Shaping a minibinder against a clostridial head decoration protein

A phenylalanine near the N terminus is the most distinctive residue of this site on the target, a head decoration protein from Clostridia. The starting design, a 79-residue minibinder, gathered a cluster of aromatic side chains around it. All structures and outcomes described here were computed with a structural model, and although plausible, they have not been checked by experiment.

Target sequence: MIQETFVYENIFAGNVMPVVTETGTVAEKQEIQQFAIVELDANGFVVAPAGEEIDVNKAYAIAAEAVTTKAEETKKIVLYMTGEFNENKIVAPEGKTVSDYKVALRKLGIFLKPTV

Starting binder sequence: GYTVTITELDKDGDLVELPGTIEARVDGDTVSGTITYTNLDDEDVLVTFTIPKDQADHDHIFPSKVSDRRVFFQFRRVR

The two are predicted to dock like this:
Amino acid sequence: MIQETFVYENIFAGNVMPVVTETGTVAEKQEIQQFAIVELDANGFVVAPAGEEIDVNKAYAIAAEAVTTKAEETKKIVLYMTGEFNENKIVAPEGKTVSDYKVALRKLGIFLKPTV
Amino acid sequence: GYTVTITELDKDGDLVELPGTIEARVDGDTVSGTITYTNLDDEDVLVTFTIPKDQADHDHIFPSKVSDRRVFFQFRRVR
Repeated sequence: MIQETFVYENIFAGNVMPVVTETGTVAEKQEIQQFAIVELDANGFVVAPAGEEIDVNKAYAIAAEAVTTKAEETKKIVLYMTGEFNENKIVAPEGKTVSDYKVALRKLGIFLKPTV
Repeated sequence: GYTVTITELDKDGDLVELPGTIEARVDGDTVSGTITYTNLDDEDVLVTFTIPKDQADHDHIFPSKVSDRRVFFQFRRVR
């Protein structure tokens, strides 16, 4: 018998919008942090937003877990597609804030809220 | 009471529902107890948990780091 403790993450901030998950495939050379906002690249792989011209409207989902890939490596990742999330737990890319993403994410059915 | 849906991400990237049960008790604004399940390698796992009631009552899907495996718990309140 394996014995473990579950330590929850305080990620959810509401219960009206259903939490829907999907599995994606992370591109090579990525470092996806847990609860990070992610995009899809031109080939449909999950990537962290990066570069000098980040377009918040390319947001696709919230990473449910941390995933790191090396060169010529891909990995599966579980993504939150919809739901109501604690904005204080969401990770935005360098050069952006979580607030910059609120409108774009709302259009996907991802609502960012403070917790009580 | 409470039920729980337990899933694990397999080697092909599919989420597979695992057989398991939950024993939960409510103490004020807290739900605590144990989850018992069998993982994808047929190993029995006992998980102790304590979570806020408002996190347990609304079908939230939580990531977990149980035994370095990619396991998710979805709690559901029943009556």

That phenylalanine, target F6, met binder F49, F62, F73 and F75. Beside it, binder D44, L46 and T48 paired backbone to backbone with target I2, E4 and F6, as neighboring strands do in a sheet. Binder Q55, H58 and H60 reached the target loop from F12 to N15, while binder R70 formed a salt bridge with target E65. Each design was made from, and compared with, the current lead, initially this starting sequence.

Design 1. Q55D was predicted to weaken binding greatly. The glutamine, in the binder's first helix, had hydrogen-bonded to the backbone of target F12. Aspartate is shorter and its charged side chain cannot donate a hydrogen bond, so that link may have been lost. The variant could not be placed reliably on the target, leaving its contacts unknown.

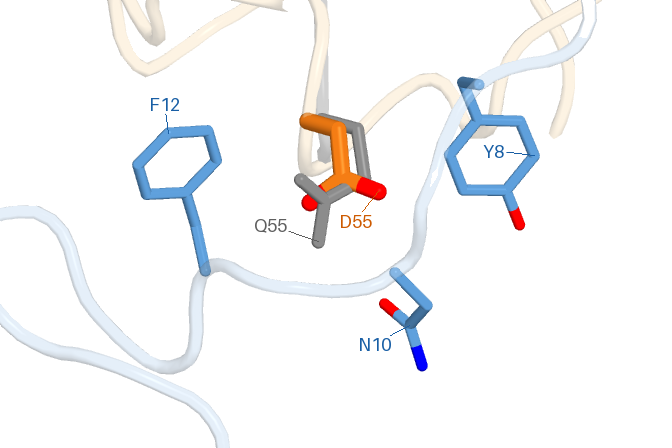
Q55D, with the variant overlaid on the earlier pose near target Y8, N10 and F12; the old side chain is gray, the new one orange and the target residues blue. Throughout, dashed lines are the polar contacts of just the one model drawn; the description keeps to bonds found in a majority of the models.

Design 2. With L46F+H60I, computed binding went down sharply. On the pairing strand, binder F46 kept the backbone hydrogen bonds and the contact with target M1, but lost target Q3. On the next strand, binder I60 still lay against target F12 but could not reproduce histidine's hydrogen bond to the backbone of target G14. That loss is a plausible cause, though the two substitutions were not separated.

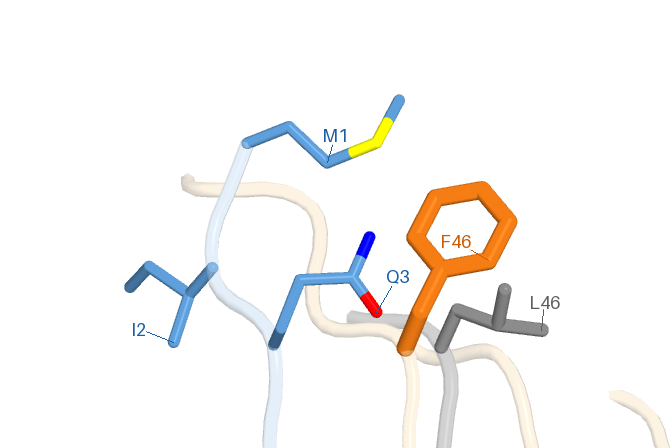
L46F beside target M1, I2 and Q3.

Design 3. The predicted effect of F62L+P63I was strongly negative. Binder F62, in the sixth strand, had nestled among target F6, Y8 and F12, and binder P63 had touched target F35. No dependable arrangement of the complex emerged. Leucine may have filled the aromatic cluster poorly, or replacing proline may have changed the local backbone shape.

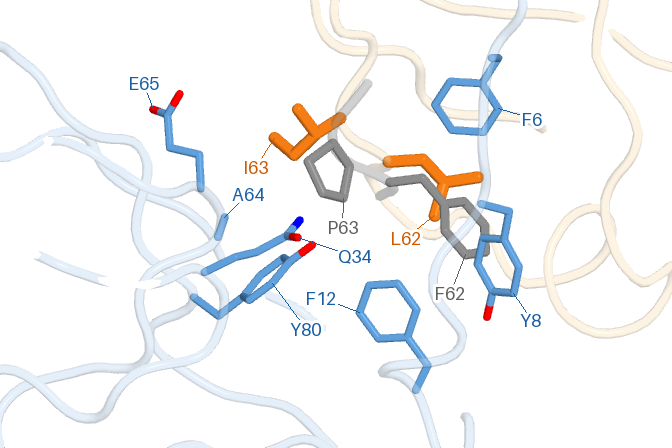
F62L+P63I with target F6, Y8, F12, Q34, A64, E65 and Y80.

Design 4. Q55S+R70N was computed to be highly unfavorable. Binder S55 only grazed target N10 and F12, without glutamine's hydrogen bond. In the seventh strand, binder N70 scarcely reached target E65, giving up arginine's salt bridge and its hydrogen bond to the backbone of target K76. Both replacements were polar, but probably too short to span the same gaps.

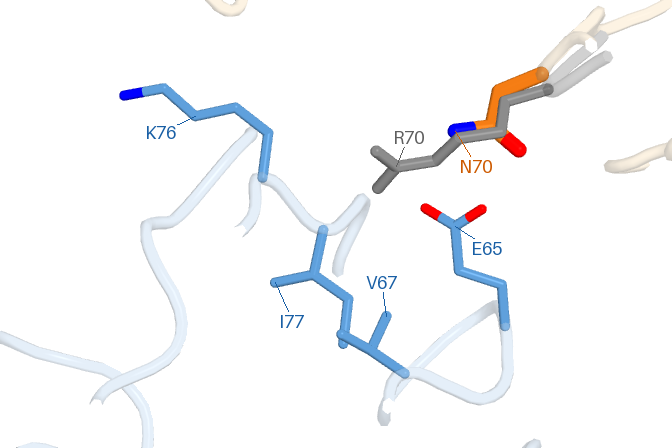
R70N near target E65, V67, K76 and I77.

Design 5. I51L was predicted to strengthen binding. Isoleucine, toward the end of the pairing strand, had contacted target F6 and Y8, whereas leucine rested against Y8 alone. The contacts do not explain the gain, though moving the side chain's branch away from the backbone may have eased its fit. This design became the current lead.

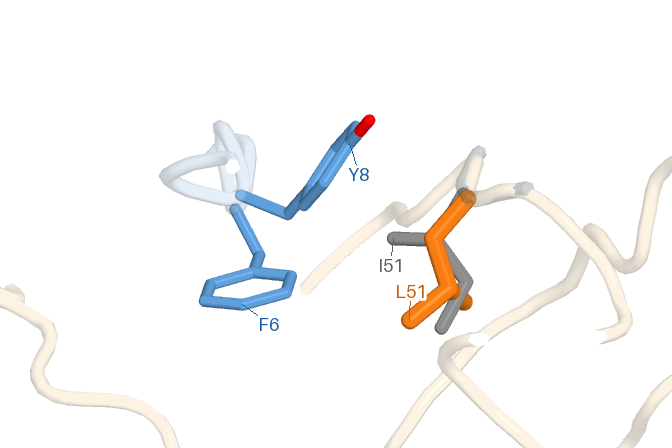
I51L beside target F6 and Y8.

Design 6. The H58S+S64Q design was predicted to bind worse. In a binder loop, S58 preserved histidine's hydrogen bond and contact with target N15. In the sixth strand, binder Q64 stayed against target F6 and added hydrogen bonds to the backbone of target T5 and V7. However, binder S67 lost its bond to target E4, and binder F75 lost touch with target F6. New hydrogen bonds did not guarantee a net gain, and the pair was dropped.

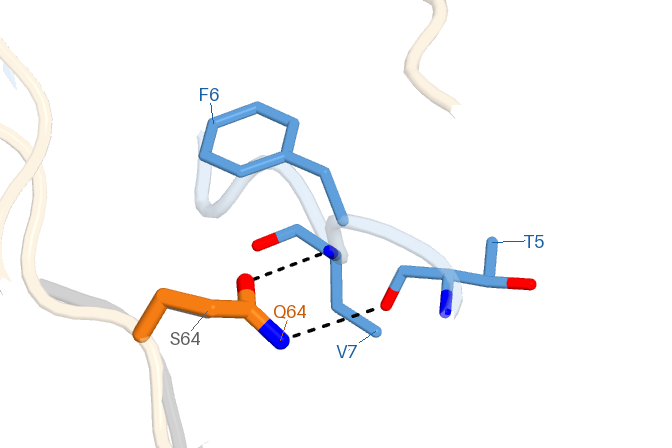
S64Q alongside target T5, F6 and V7.

Design 7. With Q55D+S64Q, computed binding went up. Binder D55 traded the bond to the target F12 backbone for one to target Y8, while still lying against that tyrosine. Binder Q64 kept serine's contact with target F6 and also reached target V7, hydrogen-bonding to its backbone. Q55D alone had fared badly in design 1, so its effect apparently depended on having L51, Q64 or both in the binder. Both substitutions joined I51L in the current lead.

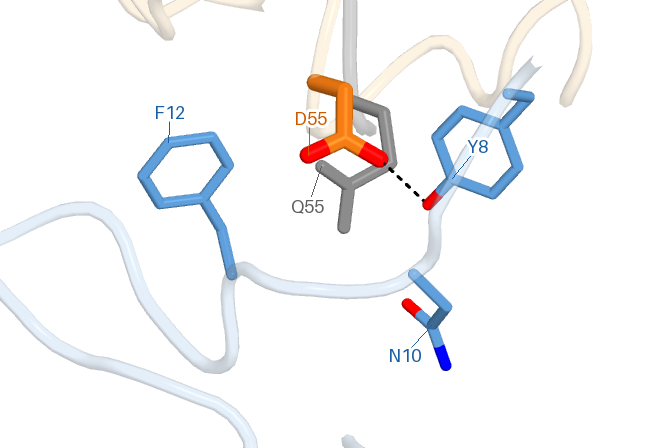
Q55D with target Y8, N10 and F12.

Design 8. F75W left predicted binding essentially unchanged. Tryptophan, in the seventh strand, met target F6 as phenylalanine had, while binder Q64 and F72 lost their packing against target V7 and E65, respectively. This side of the aromatic cluster seemed to have room for a larger ring without rewarding it. The current lead kept F75.

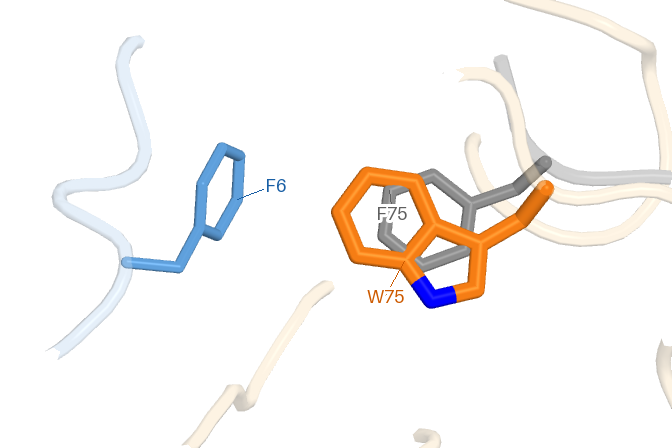
F75W next to target F6.

Design 9. H58I+Q64I was computed to be strongly unfavorable. Binder H58 had hydrogen-bonded to target N15, and binder Q64 to the backbone of target V7. An isoleucine side chain can do neither, so the pair probably removed polar anchors in separate parts of the interface. The modelled complex was too uncertain to show what replaced them.

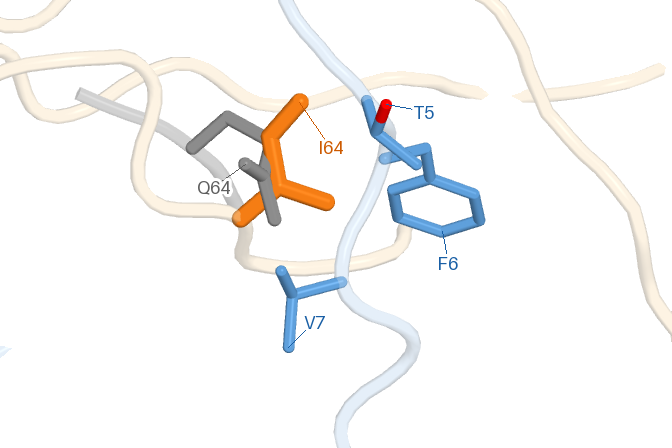
Q64I near target T5, F6 and V7.

Design 10. For H58S alone, the predicted effect was negative. Serine again retained the hydrogen bond and packing with target N15, and the only contact lost was between binder F72 and target E65. The local contacts therefore explain little, although histidine's ring may fit against the asparagine more fully. The result suggests that H58S also contributed to the decline in design 6.

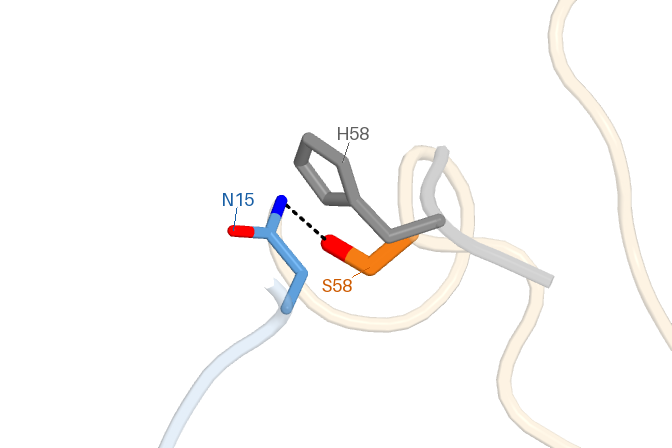
H58S beside target N15.

Design 11. The L15Y+P52D design was predicted to bind much worse. In the second strand, binder Y15 kept leucine's contact with target V78, reached target T23 and K76, and hydrogen-bonded to target E65. But where binder P52 had rested on target Y8, aspartate only brushed target Y8 and N10. Binder D55 also stopped packing against that tyrosine, and binder H60 lost its bond to target G14. Disruption along this target loop may have outweighed the added contacts, though neither substitution was tested alone.

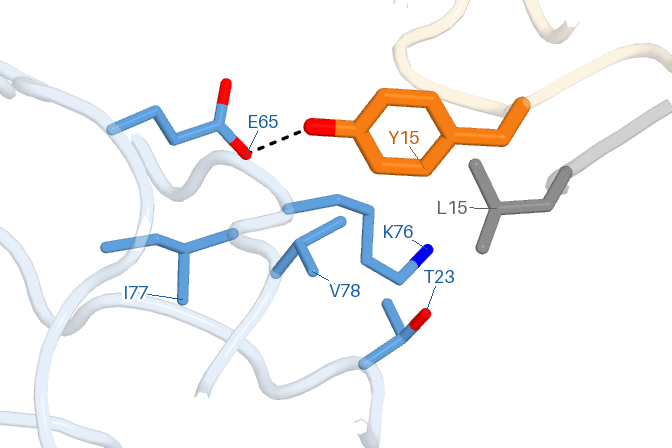
L15Y among target T23, E65, K76, I77 and V78.

Design 12. For T7N+K11D, the predicted effect was positive. Binder position 7 lay in the first strand and position 11 in a loop, and neither made lasting contact with the target before or after. Direct contacts cannot account for the gain; an effect on the binder's own fold or overall charge is possible. Both substitutions were carried into the current lead.

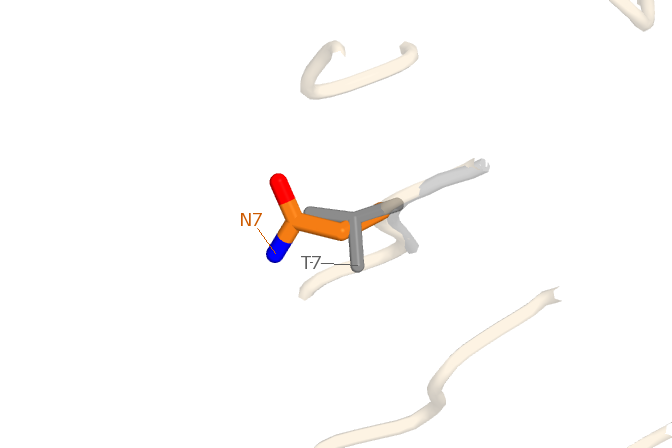
T7N on the binder, with no target residue close enough to be drawn.

Design 13. F62Q+Q64D was predicted to weaken binding severely. Binder Q62 still touched target F6 and Y8 and gained a hydrogen bond to the backbone of target E9, but no longer reached target F12. Binder D64 gave up glutamine's contacts with target F6 and V7 and put a negative charge near target E4. Lost aromatic packing and charge repulsion could each have contributed, and a new salt bridge from binder K65 to target E9 did not rescue the design.

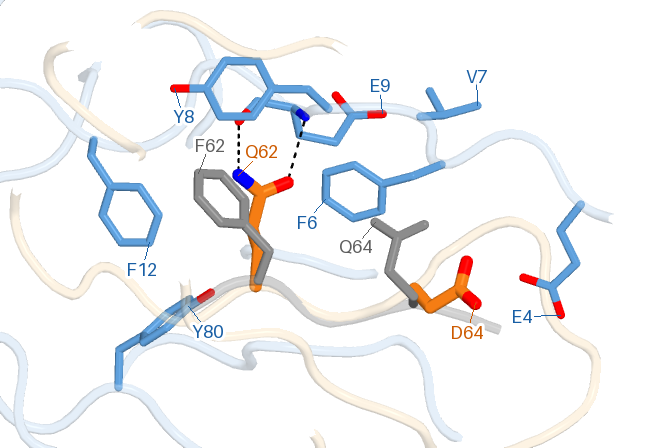
F62Q+Q64D with target E4, F6, V7, Y8, E9, F12 and Y80.

Design 14. With H58R+V66R, computed binding went down steeply. Binder R58 merely skimmed target A13, G14 and N15, without histidine's hydrogen bond. In the sixth strand, binder R66 lay against target V7 instead of valine's partner, target E4, and formed no salt bridge with that glutamate. Binder L15, I61 and P63 also lost contacts, suggesting that one or both long side chains shifted the wider interface.

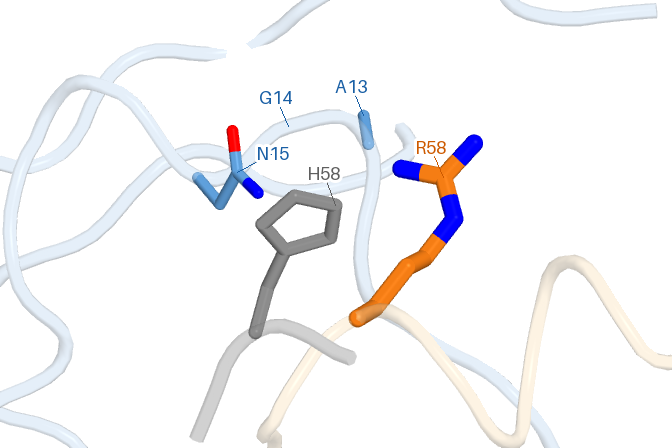
H58R near target A13, G14 and N15.

Design 15. V45L+F73V was computed to be unfavorable. Both positions kept their partners, with binder L45 against target I2 and binder V73 against target F6, although binder S67 lost contact with target I2. Valine may have covered the target's ring less fully than phenylalanine, or leucine may have suited the pairing strand less well than valine. The contacts do not settle which.

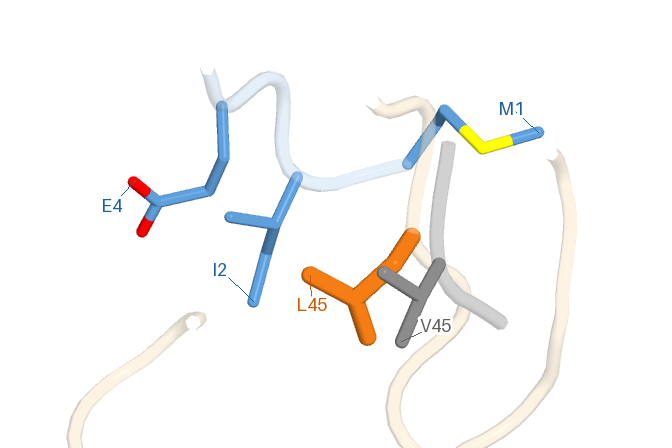
V45L beside target M1, I2 and E4.

Design 16. The L46M+H58T design was predicted to bind far worse. Binder L46 had leaned on target M1 while pairing with the backbone of target I2 and E4, and binder H58 had held target N15. The variant had no trustworthy placement, so its new contacts could not be read. The outcome matched the direction of every other replacement of binder H58, but methionine may have shared the blame.

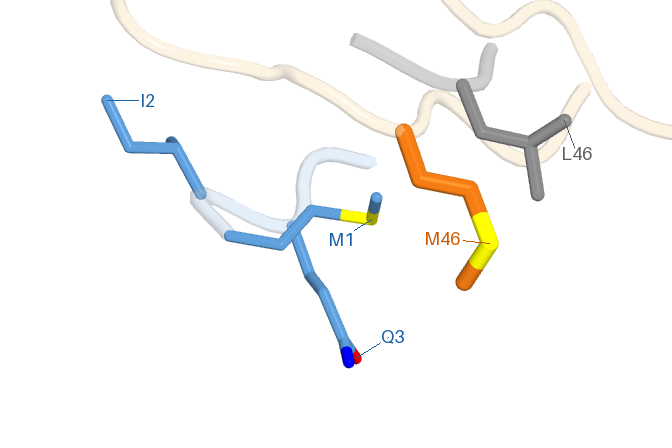
L46M with target M1, I2 and Q3.

The best design overall was design 12, carrying T7N+K11D+I51L+Q55D+S64Q. It was predicted to bind far better than the starting design, and its interface was modelled with confidence.

Final binder sequence: GYTVTINELDDDGDLVELPGTIEARVDGDTVSGTITYTNLDDEDVLVTFTLPKDDADHDHIFPQKVSDRRVFFQFRRVR

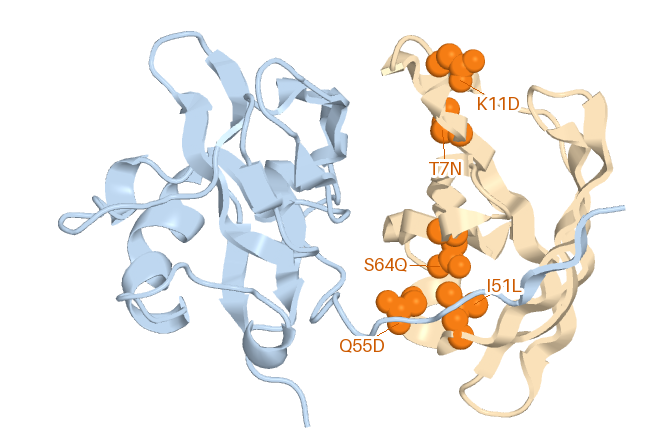
The whole final complex, with the target pale blue, the binder pale orange and the side chains that differ from the start as orange spheres.

The predictions favor a binder that pairs a strand with the target's N terminus, through binder positions 44, 46 and 48, and surrounds target F6 with aromatic rings at binder positions 49, 62, 73 and 75. Binder F62 appears especially useful because it also reaches target Y8 and F12. Against target Y8, they favor leucine over isoleucine at binder position 51, with proline retained at 52. Aspartate at binder position 55 was favored only alongside L51 and Q64, whose neutral amide reaches the target backbone.

Around this core, the favored design keeps histidines at binder positions 58 and 60 for target G14 and N15, a long, positive arginine at 70 for target E65, and hydrophobic side chains at 15 and 72 over target V78. The predictions argue against replacing binder H58. With less certainty, since these changes came in pairs, they also argue against removing the rings at binder positions 62 and 73, replacing L46 or H60, shortening R70, or placing aspartate at 52 or at 64, where it sits close to target E4.